# Side-chain substitutions in a minibinder against a ferritin-like domain-containing protein

Target, a ferritin-like domain-containing protein: MTVKTLKDLFIHSLSDVYSAEKQLTRALPRLARAATTPELRQAFEQHLEETQGQIERIDRLMENSELRLKRVKCVAMEGLVEEGREQIDEIEKGAVLDAALIGAAQKVEHYEIATYGTLCALAKQLGLDEAAKLLDETLQEEKATDQKLSKLALQQVNEKLAA

Starting minibinder: QLYSREELIAIAASLFAQYPGIEEEDKAEAVDVAKDATKDGDADEALLKELLPVVKSLIEDYLRFQ

Structure prediction before any mutation:
Amino acid sequence: MTVKTLKDLFIHSLSDVYSAEKQLTRALPRLARAATTPELRQAFEQHLEETQGQIERIDRLMENSELRLKRVKCVAMEGLVEEGREQIDEIEKGAVLDAALIGAAQKVEHYEIATYGTLCALAKQLGLDEAAKLLDETLQEEKATDQKLSKLALQQVNEKLAA
Amino acid sequence: QLYSREELIAIAASLFAQYPGIEEEDKAEAVDVAKDATKDGDADEALLKELLPVVKSLIEDYLRFQ
């Protein structure tokens, strides 16, 4: 299908982020198991629950409208997940892997912040006020997760210097 | 511990067999999960916490967009 209208772009972008969220739910348990720091592991486990809720929020958005998702596989998230997998395979479990996992997770969060920011703008332009509210809730959750990961990165640097 | 890595892979294959339209790339993802999750040797926990949720997620995606 050719994307010709803002509505077409919104449906395509929403379908794309739905794929991204599903891919992330499948990747997060491996990230949690790979983490050494208990706080980092807990952050991945908590974000898994949040991501599942974000998928349900997309489902609610679709139920409240005549919009239907299309089959789309998010290429960006495939690349981000593969990079995280490569780091787990190539880096010894410990503080260095934890640093790599935080970086990989922050790349994911920034991709989602950009994506949900665009979705919010499109929803508003299309007059889909309830969709914009729901998408903004997810946007704020992703921003909060990014801030948490930044704090964990600083804590890890401090612990590494003290060791 | 009730399951080996090979048994986890066989369980995933049995579940996917009920949905023959699932792409081989997605089935391979589940195999990779089974291999990664059993590196520590605790296959029963790996089955419940990691493999089954991934298989379920892939089947749900297939059913939604078939």
């Amino acid at each position: 299908m050719t994307v010709k209208t803002l509505k077409d772009l919104f449906i395509h972008s929403l379908s794309d982020v739905y794929s991204a969220e599903k891919q992330l739910t499948r990747a997060l348990p491996r990230l949690a198991r790979a983490a050494t720091t208990p706080e980092l592991r807990q952050a991945f486990e908590q974000h898994l629950e949040e991501t599942q809720g974000q998928i349900e929020r997309i489902d609610r958005l679709m139920e409240n409208s005549e919009l239907r998702l299309k089959r789309v596989k998010c290429v960006a998230m495939e690349g981000l997940v593969e990079e995280g997998r490569e780091q787990i395979d190539e880096i010894e479990k410990g503080a260095v892997l934890d640093a790599a996992l935080i970086g990989a997770a922050q790349k994911v969060e920034h991709y989602e912040i950009a994506t949900y920011g665009t979705l919010c703008a499109l929803a508003k332009q299309l007059g889909l006020d309830e969709a914009a509210k729901l998408l903004d809730e997810t946007l704020q959750e992703e921003k909060a997760t990014d801030q948490k990961l930044s704090k964990l990165a600083l804590q890890q640097v401090n612990e590494k210097l003290a060791a | 511990q009730l399951y080996s890595r090979e048994e986890l892979i066989a369980i995933a294959a049995s579940l996917f067999a009920q949905y023959p339209g699932i792409e081989e790339e997605d089935k391979a993802e589940a195999v990779d999960v089974a291999k990664d999750a059993t590196k520590d040797g605790d296959a029963d926990e790996a089955l419940l916490k990691e493999l089954l949720p991934v298989v379920k997620s892939l089947i749900e995606d297939y059913l939604r967009f078939q």

All structures and binding outcomes described here are computed predictions, with no experimental measurement behind them.

## Ala37→Phe/Ser57→Asp

The predicted verdict on Ala37→Phe/Ser57→Asp was neutral. In the binder's second helix, Phe37 lay against target Arg33, which alanine had only grazed. In the third helix, Asp57 exchanged serine's hydrogen bond and packing with target Arg26 for salt bridges to Arg26 and Lys22. Binder Glu60 meanwhile lost its bridge to Lys22, suggesting that the new acid partly displaced an existing one. The starting design remained the parent.

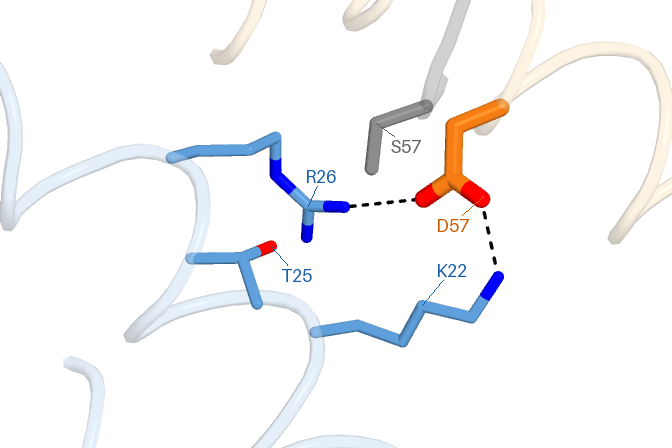
Binder Ser57→Asp beside target Lys22, Thr25 and Arg26, with the old side chain gray, the new one orange and the target residues blue. In every panel, a dashed line is a polar contact in that particular model; the discussion ignores those that don't recur across predictions.

## Glu29→Arg/Glu60→Gln

Glu29→Arg/Glu60→Gln was unfavorable for predicted binding. In the parent, binder Glu29 paired with target Arg26, and Glu60 with target Lys22. The variant could not be placed reliably on the target. Removing acids from opposite a basic surface, while adding a positive charge, plausibly weakened the attraction. The parent was kept.

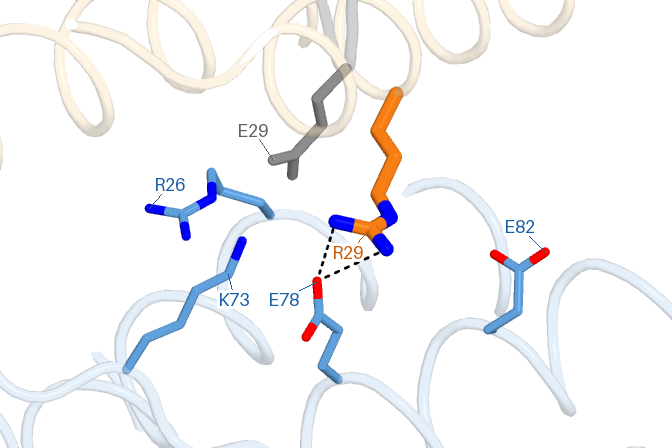
Binder Glu29→Arg with target Arg26, Lys73, Glu78 and Glu82.

## Leu58→Phe/Glu60→Ala

Applied to the third helix, Leu58→Phe/Glu60→Ala was predicted to benefit binding. Phe58 rested on target Arg26 as leucine had, while Ala60 gave up the salt bridge to target Lys22. Binder Lys39 also lost its bridge to target Asp89, Ser57 lost its hydrogen bond to Arg26, and binder Asp36 was relieved of its like-charge approach to Asp89. These mostly subtractive changes did not readily explain the gain. The variant became the parent.

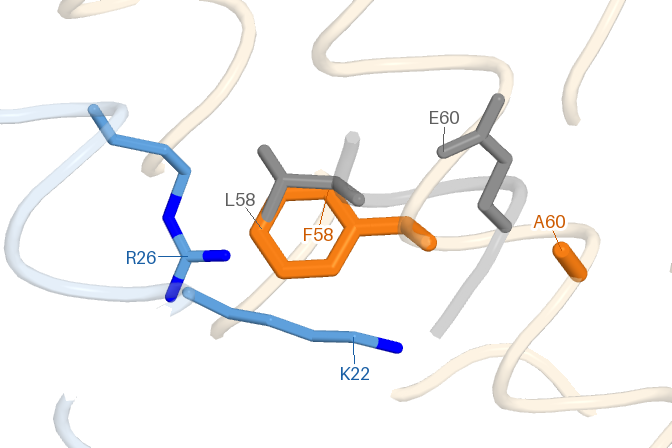
Binder Leu58→Phe/Glu60→Ala with target Lys22 and Arg26.

## Glu25→Asp/Phe58→Ile

Under Glu25→Asp/Phe58→Ile, modelled binding was worse. Glu25, in the binder's second helix, had bridged to target Lys73 despite lying near target Glu78; the shorter aspartate scarcely reached the lysine. Ile58, branched close to the backbone, retained little of the packing on target Arg26. Insufficient reach at either position could account for the loss, and neither substitution was retained.

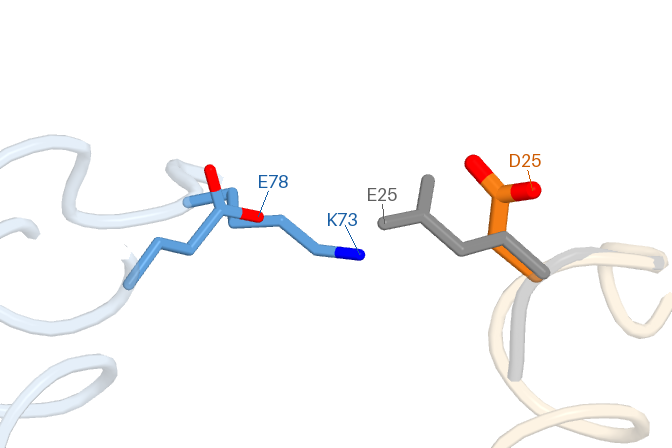
Binder Glu25→Asp with target Lys73 and Glu78.

## Asp32→Asn/Asp36→Tyr

For Asp32→Asn/Asp36→Tyr, both in the second helix, the computed verdict was neutral. Position 32 was marginal to the interface before and after. Asp36 had formed salt bridges with target Arg30 and Arg33. Tyr36 instead packed against target Arg30, Arg85 and Asp89, with a hydrogen bond to Asp89 and a backbone hydrogen bond involving target Arg33. Binder Glu29 also gained a bridge to Arg85. The new contacts apparently offset the lost charge pairs, and the parent stood.

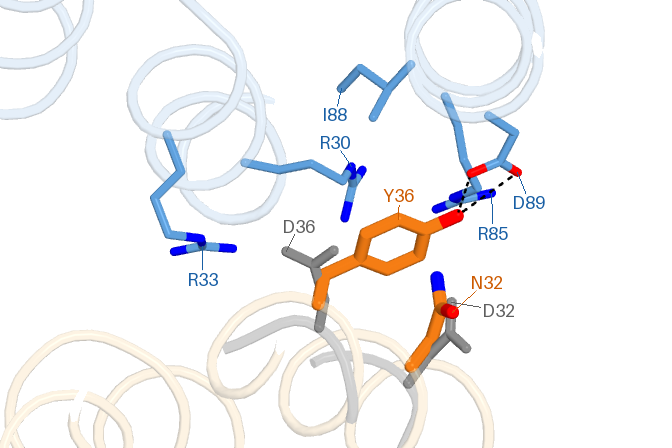
Binder Asp32→Asn/Asp36→Tyr with target Arg30, Arg33, Arg85, Ile88 and Asp89.

## Glu29→Asp/Val54→Pro

Glu29→Asp/Val54→Pro proved strongly unfavorable in the prediction. Binder Glu29 and Val54 had both packed on target Arg26, the glutamate also forming a salt bridge, but the variant yielded no dependable complex. Proline lacks the amide hydrogen needed within a helix, so distortion of the third helix was a likely cause, although the shortened acid may have contributed. The variant was discarded.

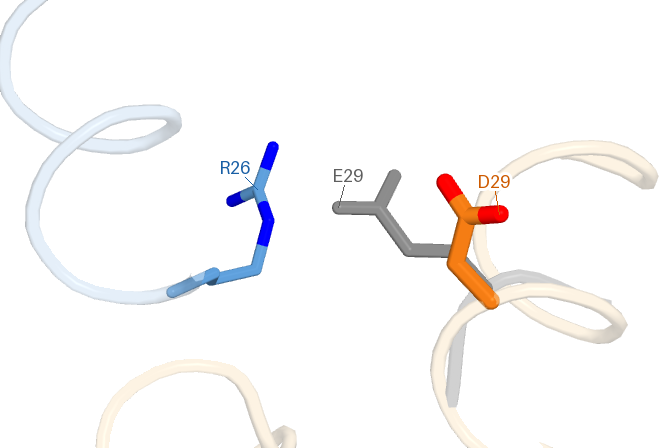
Binder Glu29→Asp beside target Arg26, with the variant laid onto the parent's pose.

## Pro53→Phe

In this binder, Pro53→Phe was predicted to be highly beneficial. Pro53, in the third helix, had made no persistent contact, whereas phenylalanine packed against target Thr25 and Leu48. Binder Ser57 regained its hydrogen bond to target Arg26 and binder Leu47 settled against target Arg33, while Glu29 let go of Arg26.

As the only substitution, it accounted for the gain. The ring probably covered nonpolar surface that had gone unused, and removing proline may also have steadied the helix. This variant became the parent.

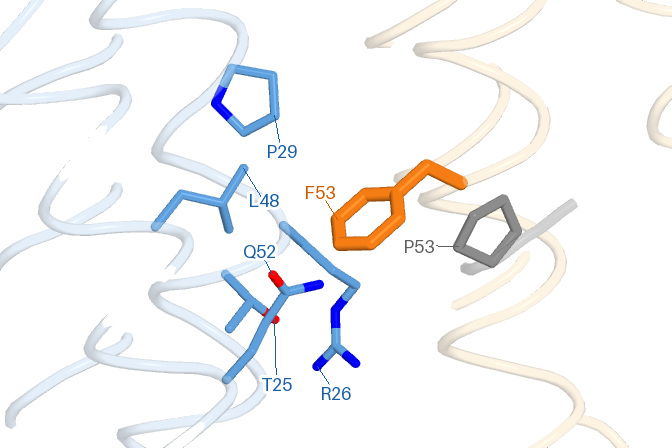
Binder Pro53→Phe with target Thr25, Arg26, Pro29, Leu48 and Gln52.

## Glu25→His/Glu50→Asp/Phe53→Thr/Phe65→Ile

With Glu25→His/Glu50→Asp/Phe53→Thr/Phe65→Ile, expected binding was far worse, and no credible binding mode emerged. In the parent, Glu25 bridged to target Lys73, Glu50 bridged to target Arg33, and Phe53 covered target Thr25 and Leu48. Phe65, near the binder's C-terminus, lay against target Tyr18 and the loop residues Leu69, Lys70 and Arg71. With so much of the interface altered, no single substitution could be blamed. None was kept.

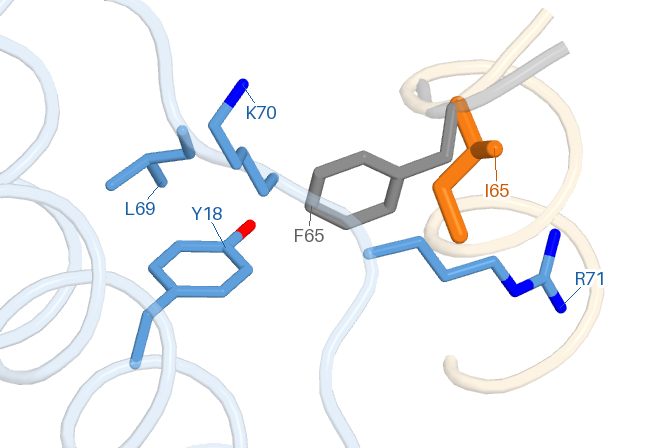
Binder Phe65→Ile with target Tyr18, Leu69, Lys70 and Arg71, the variant being laid onto the parent's pose.

## Asp61→Pro

The predicted verdict on Asp61→Pro was a large loss. Asp61, in the binder's third helix, had packed on target Lys22 and formed salt bridges with both Lys22 and Arg26. The variant had no well-defined position on the target. Proline removed the charge and probably disturbed the helix carrying Arg64 and Phe65, effects that could not be separated here. Asp61 stayed.

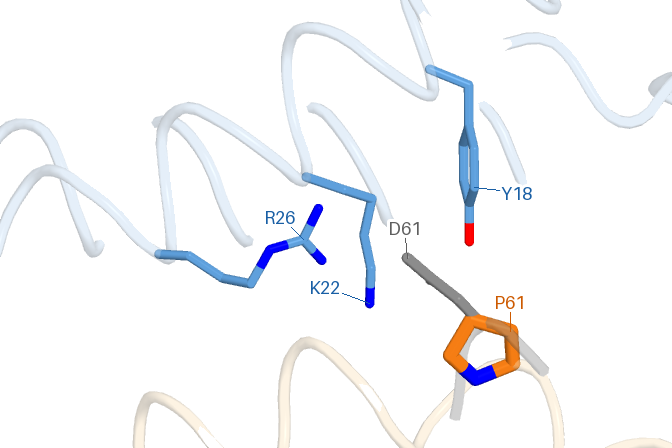
Binder Asp61→Pro with target Tyr18, Lys22 and Arg26, the variant being laid onto the parent's pose.

## Glu50→Leu/Phe53→Ser

Toward this target, Glu50→Leu/Phe53→Ser was computed to be very unfavorable. Leu50 preserved the packing on target Pro29 but lost glutamate's packing and salt bridge with target Arg33. Ser53 made no lasting contact where the ring had covered target Thr25 and Leu48. A new contact between binder Arg64 and target Met62 evidently did not compensate. Since serine, like proline, is unable to supply a large nonpolar face, the result was consistent with a role for the ring itself, though position 50 also changed. The parent was retained.

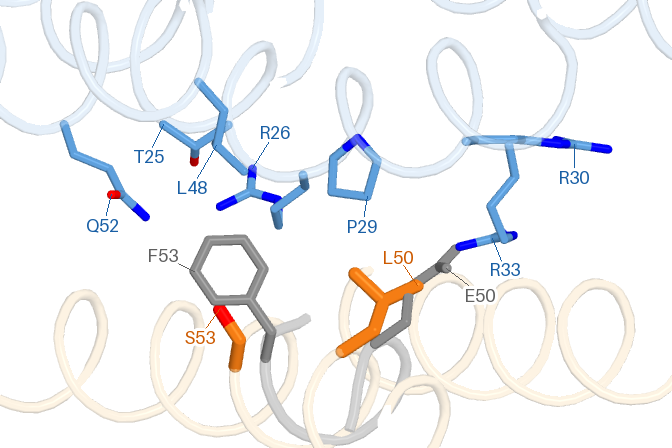
Binder Glu50→Leu/Phe53→Ser with target Thr25, Arg26, Pro29, Arg30, Arg33, Leu48 and Gln52.

## Glu50→Lys/Asp61→Glu

Introduced together, Glu50→Lys/Asp61→Glu were predicted to be severely detrimental. The variant gave no trustworthy pose. Lys50 put a positive charge where an acid had paired with target Arg33, making repulsion a reasonable explanation. Glu61 kept its charge, but its extra methylene may have fitted poorly between target Lys22 and Arg26. Neither was carried forward.

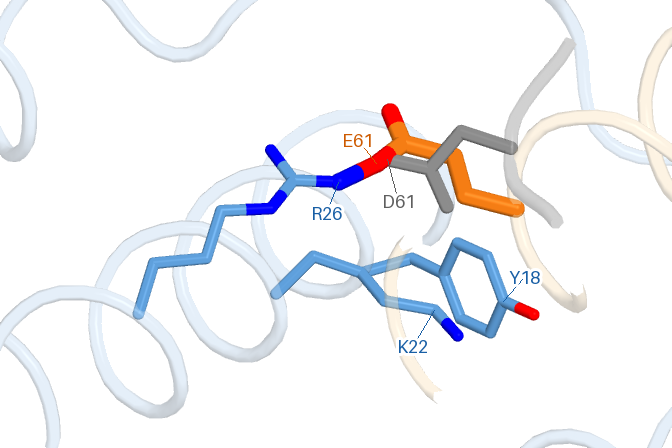
Binder Asp61→Glu with target Tyr18, Lys22 and Arg26.

## Arg5→Lys/Val33→Arg/Ala37→Leu/Ala60→Glu

Under Arg5→Lys/Val33→Arg/Ala37→Leu/Ala60→Glu, predicted binding was better. Position 5, in the first helix, remained out of contact. Where Val33 had made no steady contact, the binder's new Arg33 hydrogen-bonded to the backbone of target Arg26 and packed on target Arg30, despite the like charges of target Arg30 and Arg33 nearby. Leu37 brushed target Arg33, and Glu60 restored the salt bridge to target Lys22.

The backbone hydrogen bond and the recovered charge pair were plausible contributors, but neither was tested alone. All four substitutions passed into the new parent.

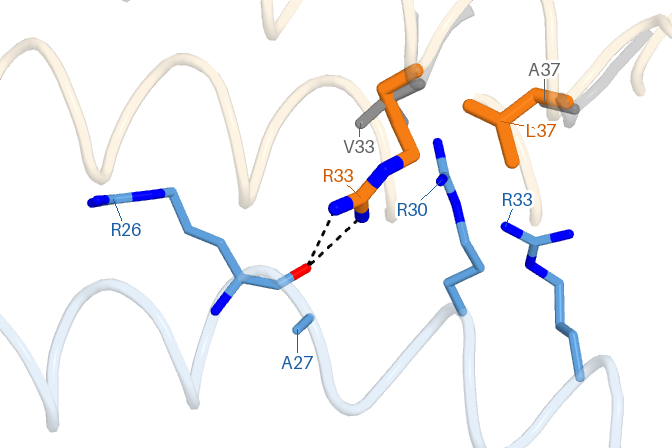
Binder Val33→Arg/Ala37→Leu with target Arg26, Ala27, Arg30 and Arg33.

## Asp26→Gly/Asp32→Gln

Asp26→Gly/Asp32→Gln was judged a loss in predicted binding. Binder Asp26 had only skimmed target Lys73, and glycine made no stable contact. Asp32 by now bridged to target Arg30, whereas Gln32 merely grazed target Arg85. Binder Arg33 also left Arg30, although binder Glu23 gained a bridge to target Arg71. The acid at position 32 may have mattered more once an arginine sat beside it, and glycine may have loosened the second helix. The parent was unchanged.

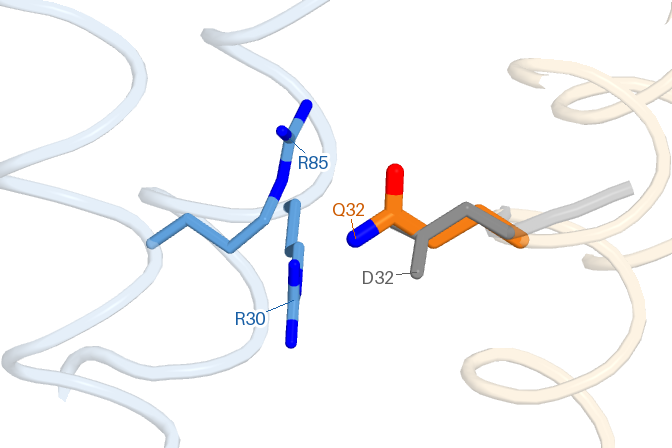
Binder Asp32→Gln with target Arg30 and Arg85.

## Asp36→Trp/Phe65→Met

Asp36→Trp/Phe65→Met was markedly unfavorable in the model. Trp36 packed on target Arg30, Ile88 and Asp89 and hydrogen-bonded to Asp89, but forfeited the salt bridges to target Arg30 and Arg33. Met65 still met the target loop from Leu69 to Arg71 but no longer reached Tyr18. Binder Glu60 also lost its bridge to target Lys22.

Because tyrosine had been tolerated at position 36, suspicion fell partly on the missing Phe65 ring. Tryptophan is larger, however, and the parent now carried Arg33 nearby. The variant was set aside.

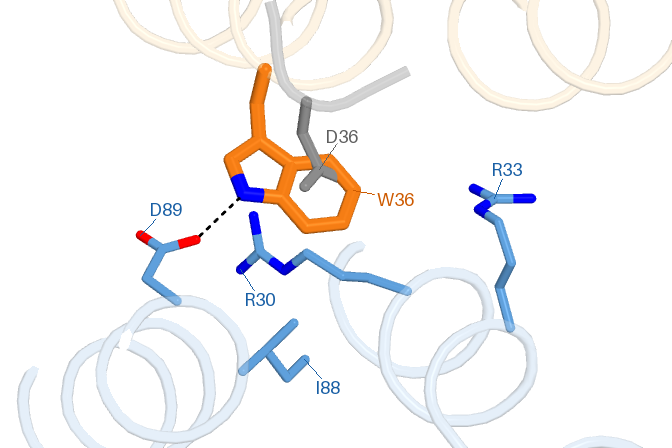
Binder Asp36→Trp with target Arg30, Arg33, Ile88 and Asp89.

## Phe58→Leu

Applied to this parent, Phe58→Leu was predicted to be neutral. Leucine packed on target Arg26 as phenylalanine had, and binder Glu29 recovered its packing and salt bridge with that arginine. An aromatic ring therefore seemed unnecessary here, which cautioned against crediting Phe58 alone for the gain under Leu58→Phe/Glu60→Ala. The parent kept Phe58.

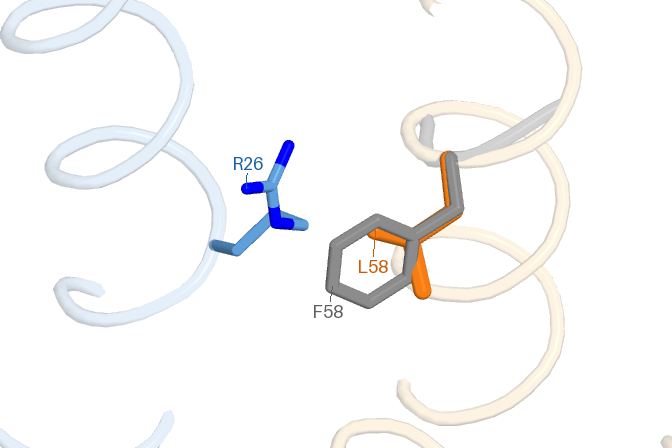
Binder Phe58→Leu beside target Arg26.

## Asp32→Glu/Glu50→Asp/Ser57→Gln/Arg64→Lys

Under Asp32→Glu/Glu50→Asp/Ser57→Gln/Arg64→Lys, computed binding was much worse, and the complex could not be modelled with confidence. In the parent, Asp32 and Glu50 bridged to target Arg30 and Arg33, respectively. Ser57 hydrogen-bonded to target Arg26, and Arg64 packed on target Tyr18 while pairing with target Asp59. Every substitution preserved charge but changed length or shape, suggesting that geometry mattered at one or more of these sites. The parent was kept.

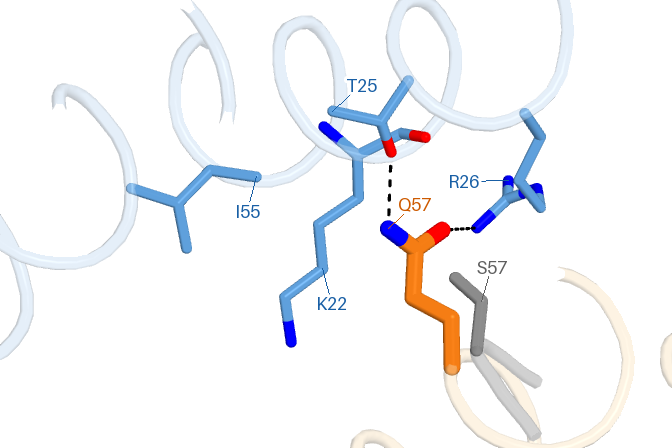
Binder Ser57→Gln with target Lys22, Thr25, Arg26 and Ile55.

## The resulting design

The best design came from Arg5→Lys/Val33→Arg/Ala37→Leu/Ala60→Glu and was predicted to bind far better than the starting minibinder, with a confidently modelled interface. Its net changes were Arg5→Lys/Val33→Arg/Ala37→Leu/Pro53→Phe/Leu58→Phe, position 60 having returned to glutamate.

Final sequence: QLYSKEELIAIAASLFAQYPGIEEEDKAEAVDRAKDLTKDGDADEALLKELLFVVKSFIEDYLRFQ

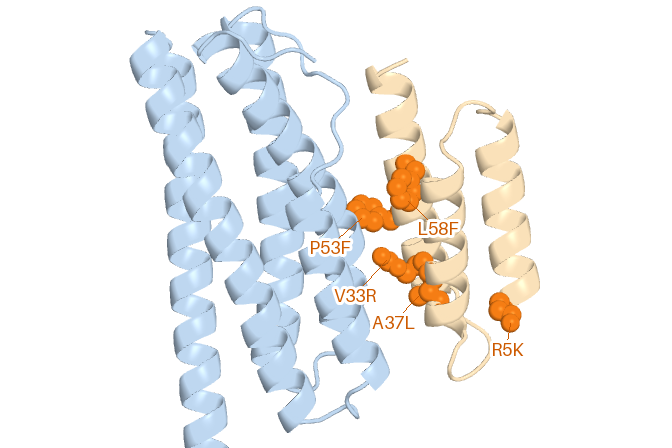
The whole final complex, with the target pale blue, the binder pale orange and the side chains that differ from the start shown as orange spheres.

## What the target wants from a binder

The predictions favored an unbroken third helix that combined nonpolar packing with well-placed acids. The clearest preference was for a large nonpolar side chain at binder position 53, where phenylalanine finally rested on target Thr25 and Pro29. Val54 and either phenylalanine or leucine at position 58 packed on target Arg26, which also hydrogen-bonded to Ser57. At the helix end, Arg64 and Phe65 covered target Tyr18, with Arg64 bridging to target Asp59 and Phe65 contacting the target loop.

Acids suited the basic surface: binder Glu50 faced target Arg33, Asp61 faced Lys22 and Arg26, and Glu25 faced Lys73. Binder Asp32 and Asp36 paired with target Arg30, although an earlier parent tolerated asparagine and tyrosine there. Glu60 appeared less essential. A positive residue was accommodated at binder position 33, where arginine reached the target backbone.

The predictions disfavored proline at positions 53, 54 and 61, small polar residues at 53, and charge reversal at 29 or 50. Variants that replaced Phe65 or changed the length of a bridging acid also fared poorly. Most of these warnings came from combined substitutions, and only Pro53→Phe, Asp61→Pro and Phe58→Leu were assessed alone.